# Fitting a nanobody to a bacterial HPt domain-containing protein

A surface that mixes charged and greasy side chains poses a double problem: a binder must cover the hydrocarbon without stranding the charges beside it. The site on this bacterial HPt domain-containing protein was of that kind, with lysines, glutamates, leucines and isoleucines spread over helices and adjoining loops. All structures and binding effects described here were predicted by computation, not measured.

Target sequence: MGILKSLEIDYSYDIVEEFLSHYTLMCDLMEPLIINLARHDRYGSNISELFRIFHNIKSAAGFMRLDPIIKLTTLAEEICGEARDLQGPANEDFVDWLLLLSDQFNRYKNDIENDAEFFSPLDANIVKIPQKLDV

Starting nanobody, numbered sequentially along the chain: QVQLQESGGGLVQAGGSLRLSCAASGTISDDLGMGWYRQAPGKEREFVAAIINGRIALYADSVKGRFTISRDNAKNTVYLQMNSLKPEDTAVYYCAVEDWLVANPGSIIYWGQGTQVTVSS

The predicted pose of the binder on its target:
Amino acid sequence: MGILKSLEIDYSYDIVEEFLSHYTLMCDLMEPLIINLARHDRYGSNISELFRIFHNIKSAAGFMRLDPIIKLTTLAEEICGEARDLQGPANEDFVDWLLLLSDQFNRYKNDIENDAEFFSPLDANIVKIPQKLDV
Amino acid sequence: QVQLQESGGGLVQAGGSLRLSCAASGTISDDLGMGWYRQAPGKEREFVAAIINGRIALYADSVKGRFTISRDNAKNTVYLQMNSLKPEDTAVYYCAVEDWLVANPGSIIYWGQGTQVTVSS
Repeated sequence: MGILKSLEIDYSYDIVEEFLSHYTLMCDLMEPLIINLARHDRYGSNISELFRIFHNIKSAAGFMRLDPIIKLTTLAEEICGEARDLQGPANEDFVDWLLLLSDQFNRYKNDIENDAEFFSPLDANIVKIPQKLDV
Repeated sequence: QVQLQESGGGLVQAGGSLRLSCAASGTISDDLGMGWYRQAPGKEREFVAAIINGRIALYADSVKGRFTISRDNAKNTVYLQMNSLKPEDTAVYYCAVEDWLVANPGSIIYWGQGTQVTVSS
């Protein structure tokens, strides 16, 4: 029994559909915000918005008990929280790392929608957290 | 085979502090997380804190600001400083080595035996 069917057993169909709609919207917003972190004039607003996106996903995944998503958003939120205290712009390593996160969140989305038995493995490069985030 | 040994648990009054230690019998790769989980009576084991890649400390929301995790790589030891303790912190605390970013079943590579923390009113 896959992830989607398990969620539909544990929660109402309407709750699962609302979660997936919200999750998809948050994922679609990530990449444009990430790319523009390299611009000094966009950094502050975009890092704050990314922090809010990861926090929102974490809260929703928490209600659904989706551990891989909770863990990835916990990491993303903490690093973005650190980044909000910086002047920016984001360096190349930080932008690339965030793009890996965005790709992983989309893989998790596909895993749910396709009723996969397990979530996809994490990209191994995500564990290589950048030491410095700004230029 | 690495073994994890916890110490520092005990009985403490609310508002008090404790420091837990977890010593590993061998070297733990920097790529792995070391951390703490806890299990209160009648509840599932829950995440408390982890330190990953020597770079970042992560905390459950319920303990953030009160607990501090640190790691001494030379001693293969992780510490959990617990301040402003509350009765709801009462649990058995387990040290764990985890591939923290591989969140499917089996992400915990090693578990400790656990140490009891009891916080009285």

At the outset, the binder's CDR2 loop lay against the target's Leu75, Glu78, Ile79, Glu82 and Ile129, while CDR3 met the target's Lys71 and Leu122. Each mutant was made from, and compared with, the best design so far, called the template.

## 1. N104R

With N104R, binding was expected to decrease relative to the template. The binder's Asn104, in CDR3, had only grazed the target's Pro68, Phe118 and Phe119. A long, charged arginine may have suited this nonpolar patch poorly, but the mutant could not be placed reliably, so its contacts were unknown. Asn104 was retained.

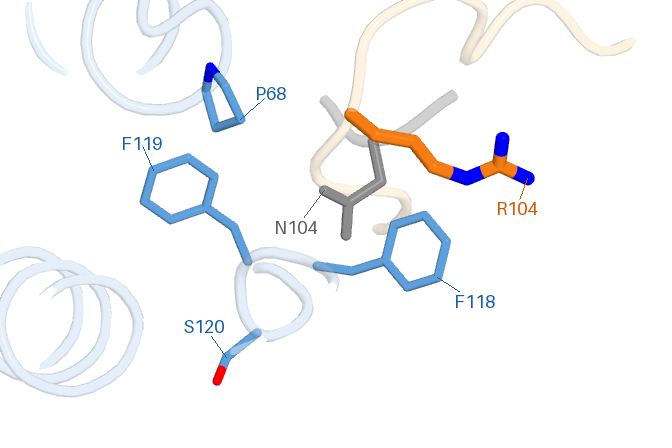
N104R near the target's Pro68, Phe118 and Phe119, with the old side chain in gray, the new one in orange and target residues in blue. Throughout, dashed lines are the polar contacts of just the one model drawn; the text follows the consensus of the predictions, so the two can differ.

## 2. I56V

The binder bearing I56V outperformed the template in the model. Like isoleucine, valine at this CDR2 position rested against the target's Glu78, Ile79 and Ile129, so the contacts alone did not explain the gain. Valine keeps the β-branch with one carbon fewer and perhaps fitted a tight space more easily. This mutant became the template.

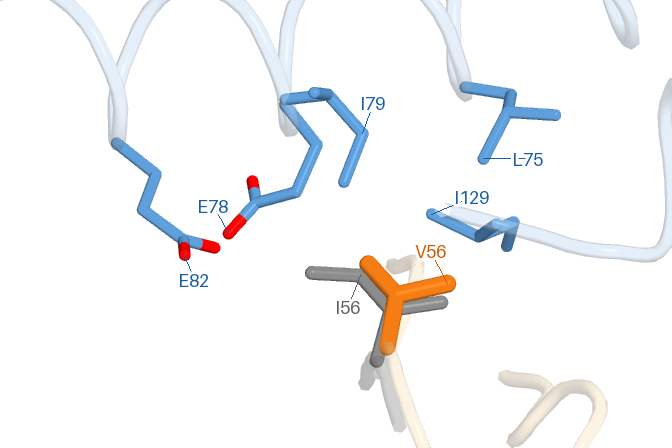
I56V among the target's Leu75, Glu78, Ile79 and Ile129.

## 3. G33A/I52L

The predicted effect of G33A/I52L was favorable for binding. In CDR2, Ile52 had merely brushed the target's Ile129, whereas leucine, branching farther from the backbone, lay against both Leu75 and Ile129. Position 33, in CDR1, had no lasting target contact either way, and the binder's Leu101 lost a backbone hydrogen bond to the target's Leu122. Fuller hydrophobic contact was a plausible cause, although the two replacements were not separated. Both were carried forward.

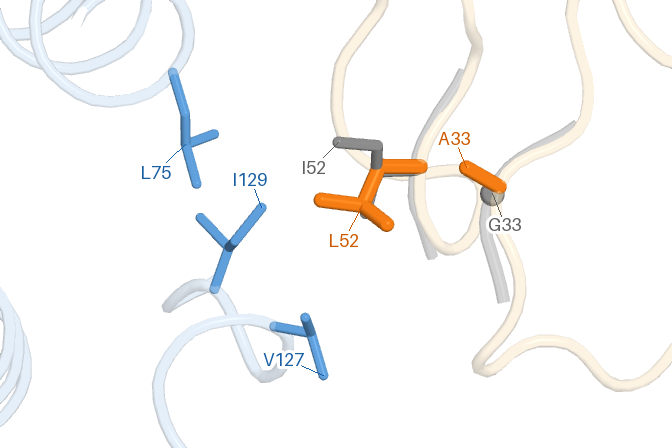
G33A/I52L with the target's Leu75, Val127 and Ile129.

## 4. Y59N/N104H

For Y59N/N104H, the model indicated impaired binding. Histidine at binder position 104 leaned on the target's Pro68 and hydrogen-bonded to Lys71, where asparagine had made only glancing contacts. Position 59, in CDR2, skimmed the target's Thr74 before and after. Elsewhere, the binder's Arg55 lost its packing against Ile129, and its Lys64 lost a salt bridge to Glu78. These losses may have outweighed the new bond, and the pair was discarded.

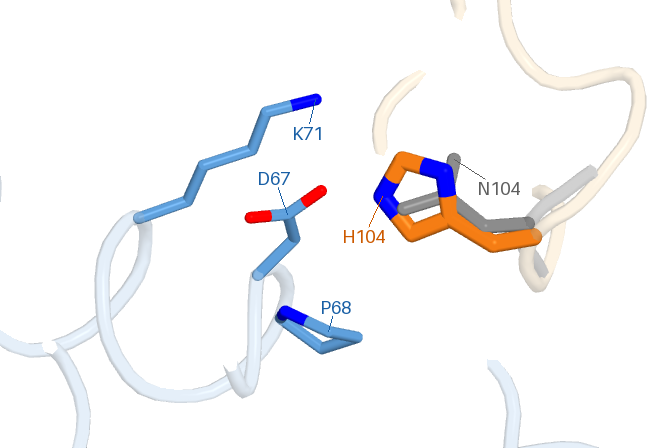
N104H beside the target's Asp67, Pro68 and Lys71.

## 5. L58T/E98N

Given L58T/E98N, the model expected greatly diminished binding. The binder's Leu58, in CDR2, had covered the target's Thr74, Leu75 and Glu78, and its Glu98, in CDR3, had formed a salt bridge with Lys71. Threonine offers less hydrocarbon and asparagine has no charge, so either could have been costly. No dependable structure emerged, and the template stood.

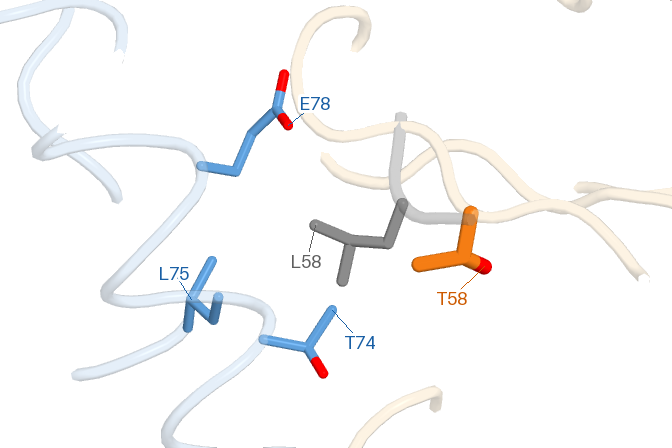
L58T next to the target's Thr74, Leu75 and Glu78.

## 6. L52G/Y59N

With L52G/Y59N, binding was expected to fall far below that of the template. Glycine removed the side chain that had spanned the target's Leu75 and Ile129, while the binder's Tyr59 had little contact to lose. A hydrophobic gap was the likelier explanation, but the pose was uncertain and Y59N could not be cleared of blame. Neither replacement was kept.

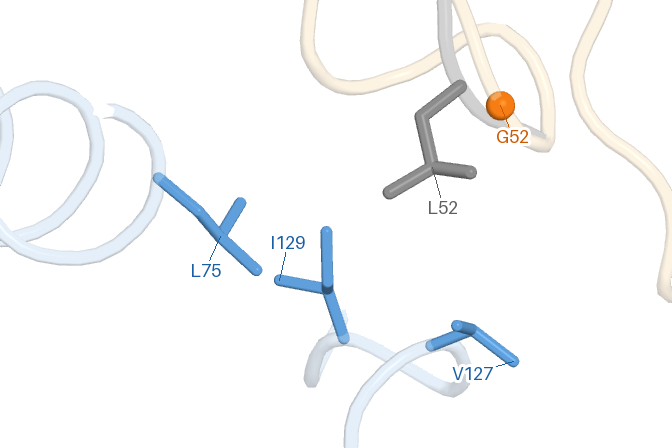
L52G near the target's Leu75, Val127 and Ile129.

## 7. R55K

The binder bearing R55K was predicted to underperform the template. Arg55, in CDR2, had formed a salt bridge with the target's Glu82, hydrogen-bonded to the Pro130 backbone and lain along Ile129 and Gln131. Lysine kept only a faint touch on Gln131, and the binder's Val56 lost contact with Glu78. Positive charge was evidently insufficient without arginine's reach and its broad, hydrogen-bonding guanidinium group. Arginine stayed.

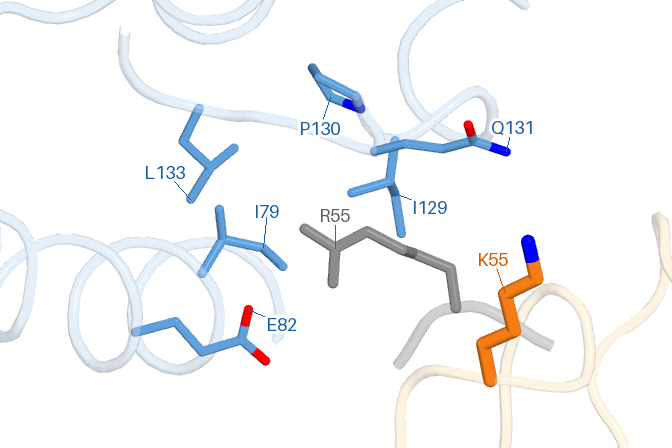
R55K with the target's Glu82, Ile129, Pro130 and Gln131.

## 8. L52I/L58K

The computed effect of L52I/L58K was strongly unfavorable, and the pair was dropped. Both binder leucines had rested on the target's Leu75. One reverted to isoleucine, which had made little contact in the earlier design, and the other became charged. The shared hydrophobic contact may have failed, although without a credible pose this remained conjecture.

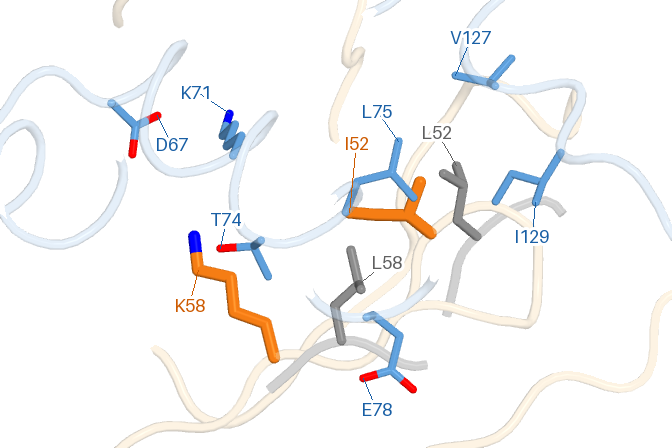
L52I/L58K around the target's Thr74, Leu75, Glu78 and Ile129.

## 9. R55M

For R55M, the model indicated severely impaired binding and could not settle on a complex. Methionine preserves a long, flexible chain, but it can neither pair with the target's Glu82 nor donate a hydrogen bond to the Pro130 backbone. The result suggested that arginine's polar tip mattered beyond its packing. The template was unchanged.

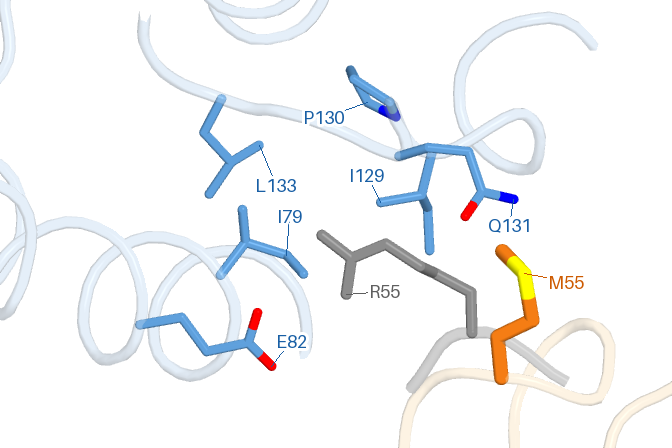
R55M facing the target's Glu82, Ile129 and Pro130.

## 10. R55Y

Given R55Y, the model expected diminished binding. Tyrosine hydrogen-bonded to the backbone of the target's Ile129 and lay against Gln131, but the Glu82 salt bridge and the Pro130 hydrogen bond were gone. The binder's Val56 again lost contact with Glu78. A neutral donor apparently replaced only part of arginine's function, and it was not adopted.

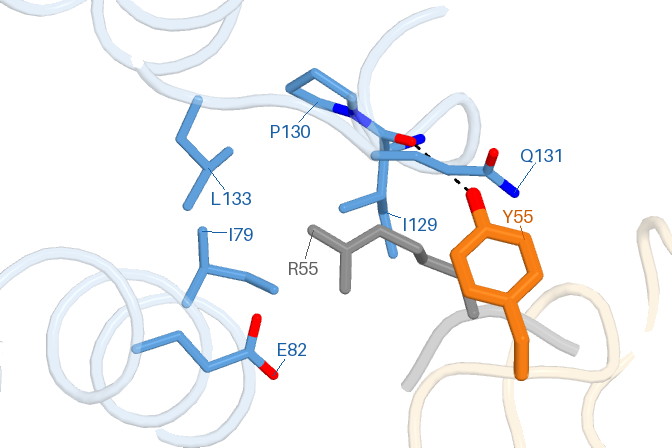
R55Y beside the target's Glu82, Ile129, Pro130 and Gln131.

## 11. D31N/M34I

With D31N/M34I, binding was expected to increase relative to the template. Neither CDR1 position had made a persistent target contact; afterward, Asn31 just reached the target's Val127 and Ile34 still made none. Removing a negative charge near an acidic target, or altering the loop's internal packing, might have helped, but the contacts offered little explanation. Both replacements entered the template.

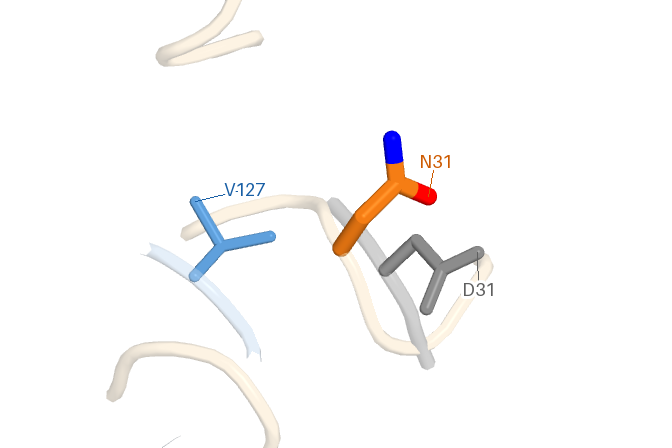
D31N near the target's Val127.

## 12. A57F/L101M

The binder bearing A57F/L101M underperformed the template in the model. In CDR3, Leu101 had lain against the target's Leu122 and Ala124, whereas methionine retained only Ala124. In CDR2, Phe57 grazed the target's Glu78 just as alanine had, and neighboring Val56 gained contact with Leu75. Losing Leu122 may have been the larger effect, though neither replacement was tested alone. Both were set aside.

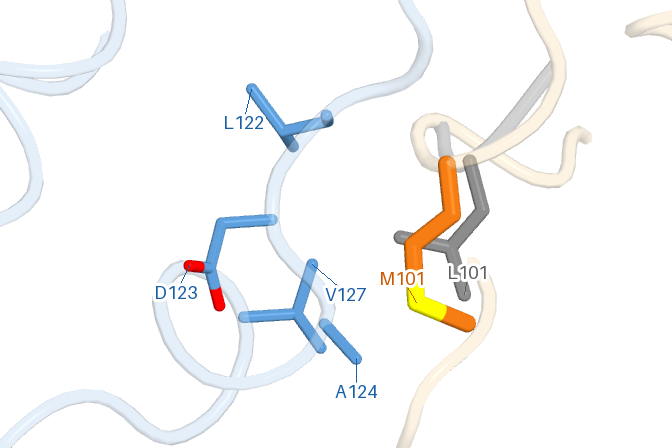
L101M with the target's Leu122, Ala124 and Val127.

## 13. L32Q

The predicted effect of L32Q was favorable for binding. Neither leucine nor glutamine at this CDR1 position held a steady contact with the target, so the interface did not account for the gain. A polar side chain may have suited the loop's shape or exposure better. The mutant became the template.

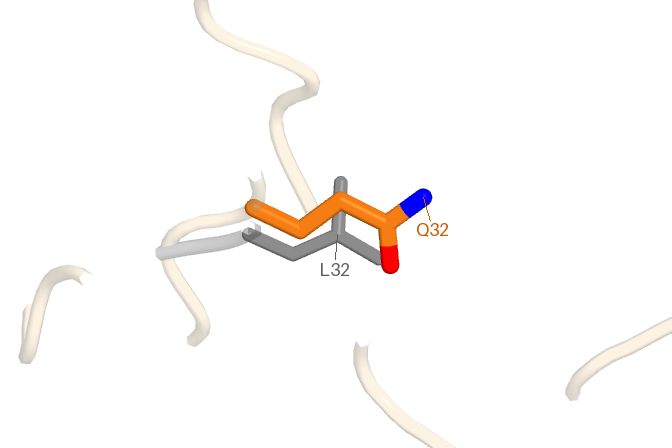
L32Q, with no target residue close enough to be drawn.

## 14. R55E/L101F

For R55E/L101F, the model indicated greatly impaired binding, with no trustworthy pose. Glutamate put a negative charge where the binder's Arg55 had paired with the target's Glu82, and phenylalanine added bulk where Leu101 had met Leu122 and Ala124. Repulsion would agree with the earlier losses at position 55, but crowding by the ring could also have contributed. The pair was rejected.

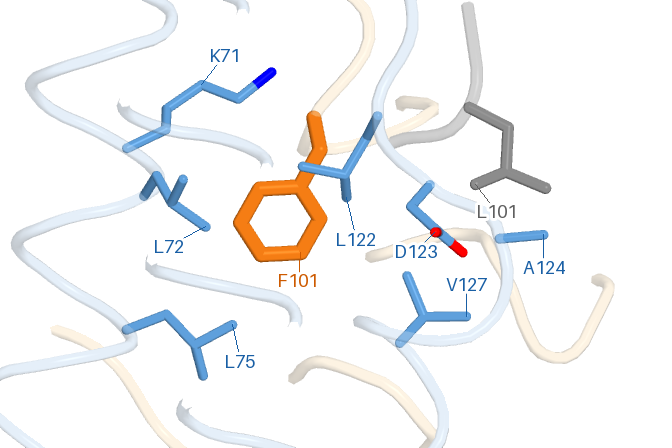
L101F, with the mutant laid onto the earlier design's pose, near the target's Leu75, Leu122 and Ala124.

## 15. L52Y

Given L52Y, the model expected sharply diminished binding. Leucine had bridged the target's Leu75 and Ile129, but tyrosine found no stable contact, and the binder's Trp100, in CDR3, lost its packing against Lys71. The large, rigid ring probably could not occupy leucine's space and disturbed its surroundings. Leu52 remained.

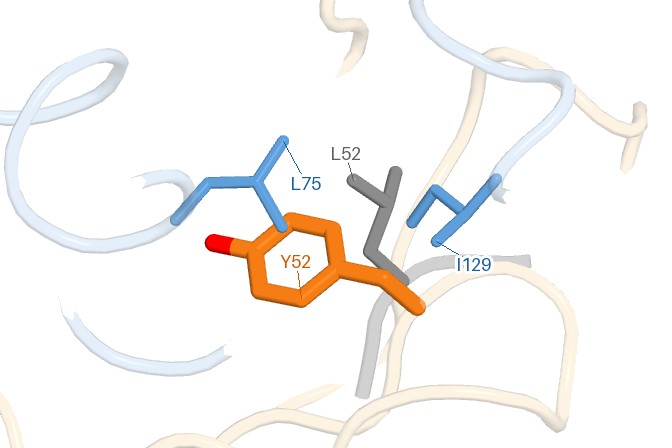
L52Y with the target's Leu75 and Ile129.

## 16. L52E/P105M

With L52E/P105M, binding was expected to drop far below that of the template, which was retained. Glutamate brought a carboxylate to the position facing the target's Leu75 and Ile129, where burial would be costly. Methionine replaced a CDR3 proline that had restrained the backbone and rested on the target's Phe118. Either might have been responsible, and the binding geometry was unresolved.

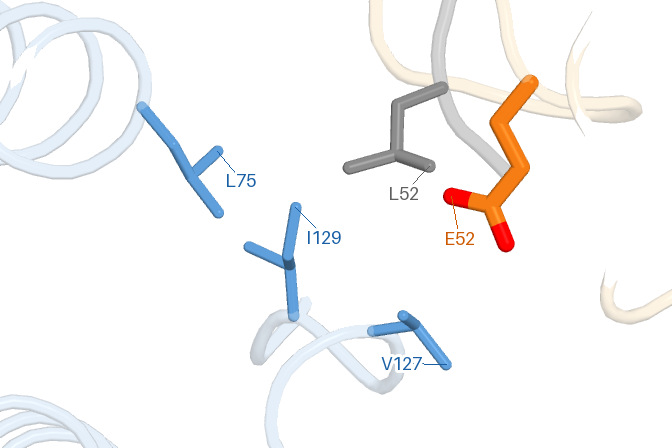
L52E near the target's Leu75, Val127 and Ile129.

## 17. V56L

The binder bearing V56L fell far short of the template in the model. Leucine kept valine's contacts with the target's Glu78, Ile79 and Ile129 and also reached Leu75, but the binder's Leu52 and Leu58 both lost their hold on that residue. The larger side chain seemed to displace its neighbors, consistent with the earlier preference for valine over isoleucine. Val56 was kept.

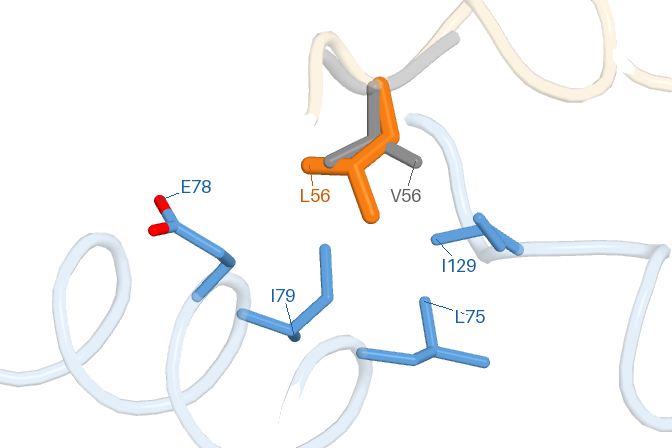
V56L among the target's Leu75, Glu78, Ile79 and Ile129.

## 18. L58K

The computed effect of L58K alone was strongly unfavorable. The new lysine abandoned the target's Thr74, Leu75 and Glu78, instead forming a salt bridge with Asp67 and lying against Lys71. The binder's Leu52 lost Leu75, and its Val56 exchanged Ile79 and Ile129 for Leu75, while its Asn31 and Ala103 gained packing on Val127 and Phe119, respectively. These additions apparently could not repay the disruption of the hydrophobic cluster. The replacement was discarded, and it could by itself have accounted for the loss in mutant 8.

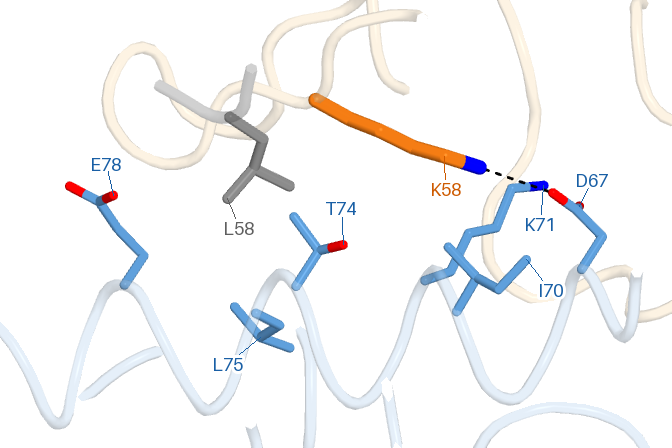
L58K with the target's Asp67, Lys71, Thr74, Leu75 and Glu78.

## The final design and the preferences of the site

The best design overall was mutant 13, which carried D31N/L32Q/G33A/M34I/I52L/I56V. It was predicted to bind far better than the starting nanobody, and its interface was modelled with confidence.

Final sequence: QVQLQESGGGLVQAGGSLRLSCAASGTISDNQAIGWYRQAPGKEREFVAAILNGRVALYADSVKGRFTISRDNAKNTVYLQMNSLKPEDTAVYYCAVEDWLVANPGSIIYWGQGTQVTVSS

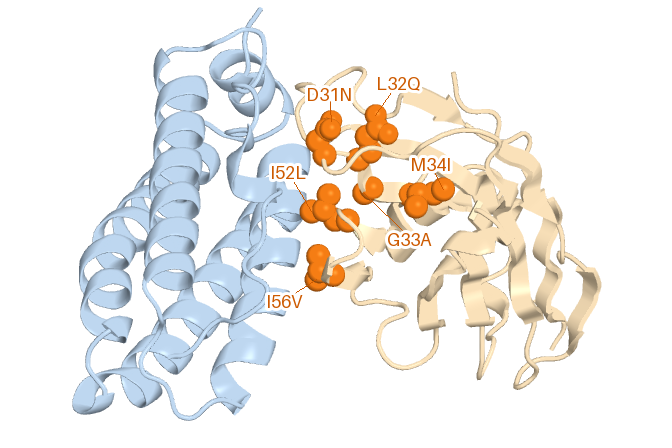
The whole final complex, with the target in pale blue, the binder in pale orange and side chains that differ from the start as orange spheres.

The predictions favored a closely fitted aliphatic cluster in CDR2: Leu52 across the target's Leu75 and Ile129, the smaller Val56 against Glu78, Ile79 and Ile129, and Leu58 over Thr74, Leu75 and Glu78. Beside it they favored Arg55, which engaged both the target's Glu82 and the Pro130 backbone as no tested substitute did.

Other contacts were less directly tested. The binder's Asn53 hydrogen-bonded to the Val127 backbone, and its framework residues Asp61 and Lys64 paired with the target's Lys58 and Glu78, although Asp61 also lay near the like-charged Glu77. In CDR3, Glu98 paired with the target's Lys71, while Trp100, Leu101 and Pro105 covered nonpolar surface that included Leu75, Leu122, Ala124 and Phe118. The CDR1 replacements accompanied predicted gains with almost no direct contact.

The changes to avoid, by these predictions, were an aromatic ring at binder position 52 (and probably glycine or a charge), extra bulk at 56, lysine at 58, arginine at 104 and loss of arginine at 55. A new hydrogen bond or salt bridge was not favored when it came at the expense of the established CDR2 packing.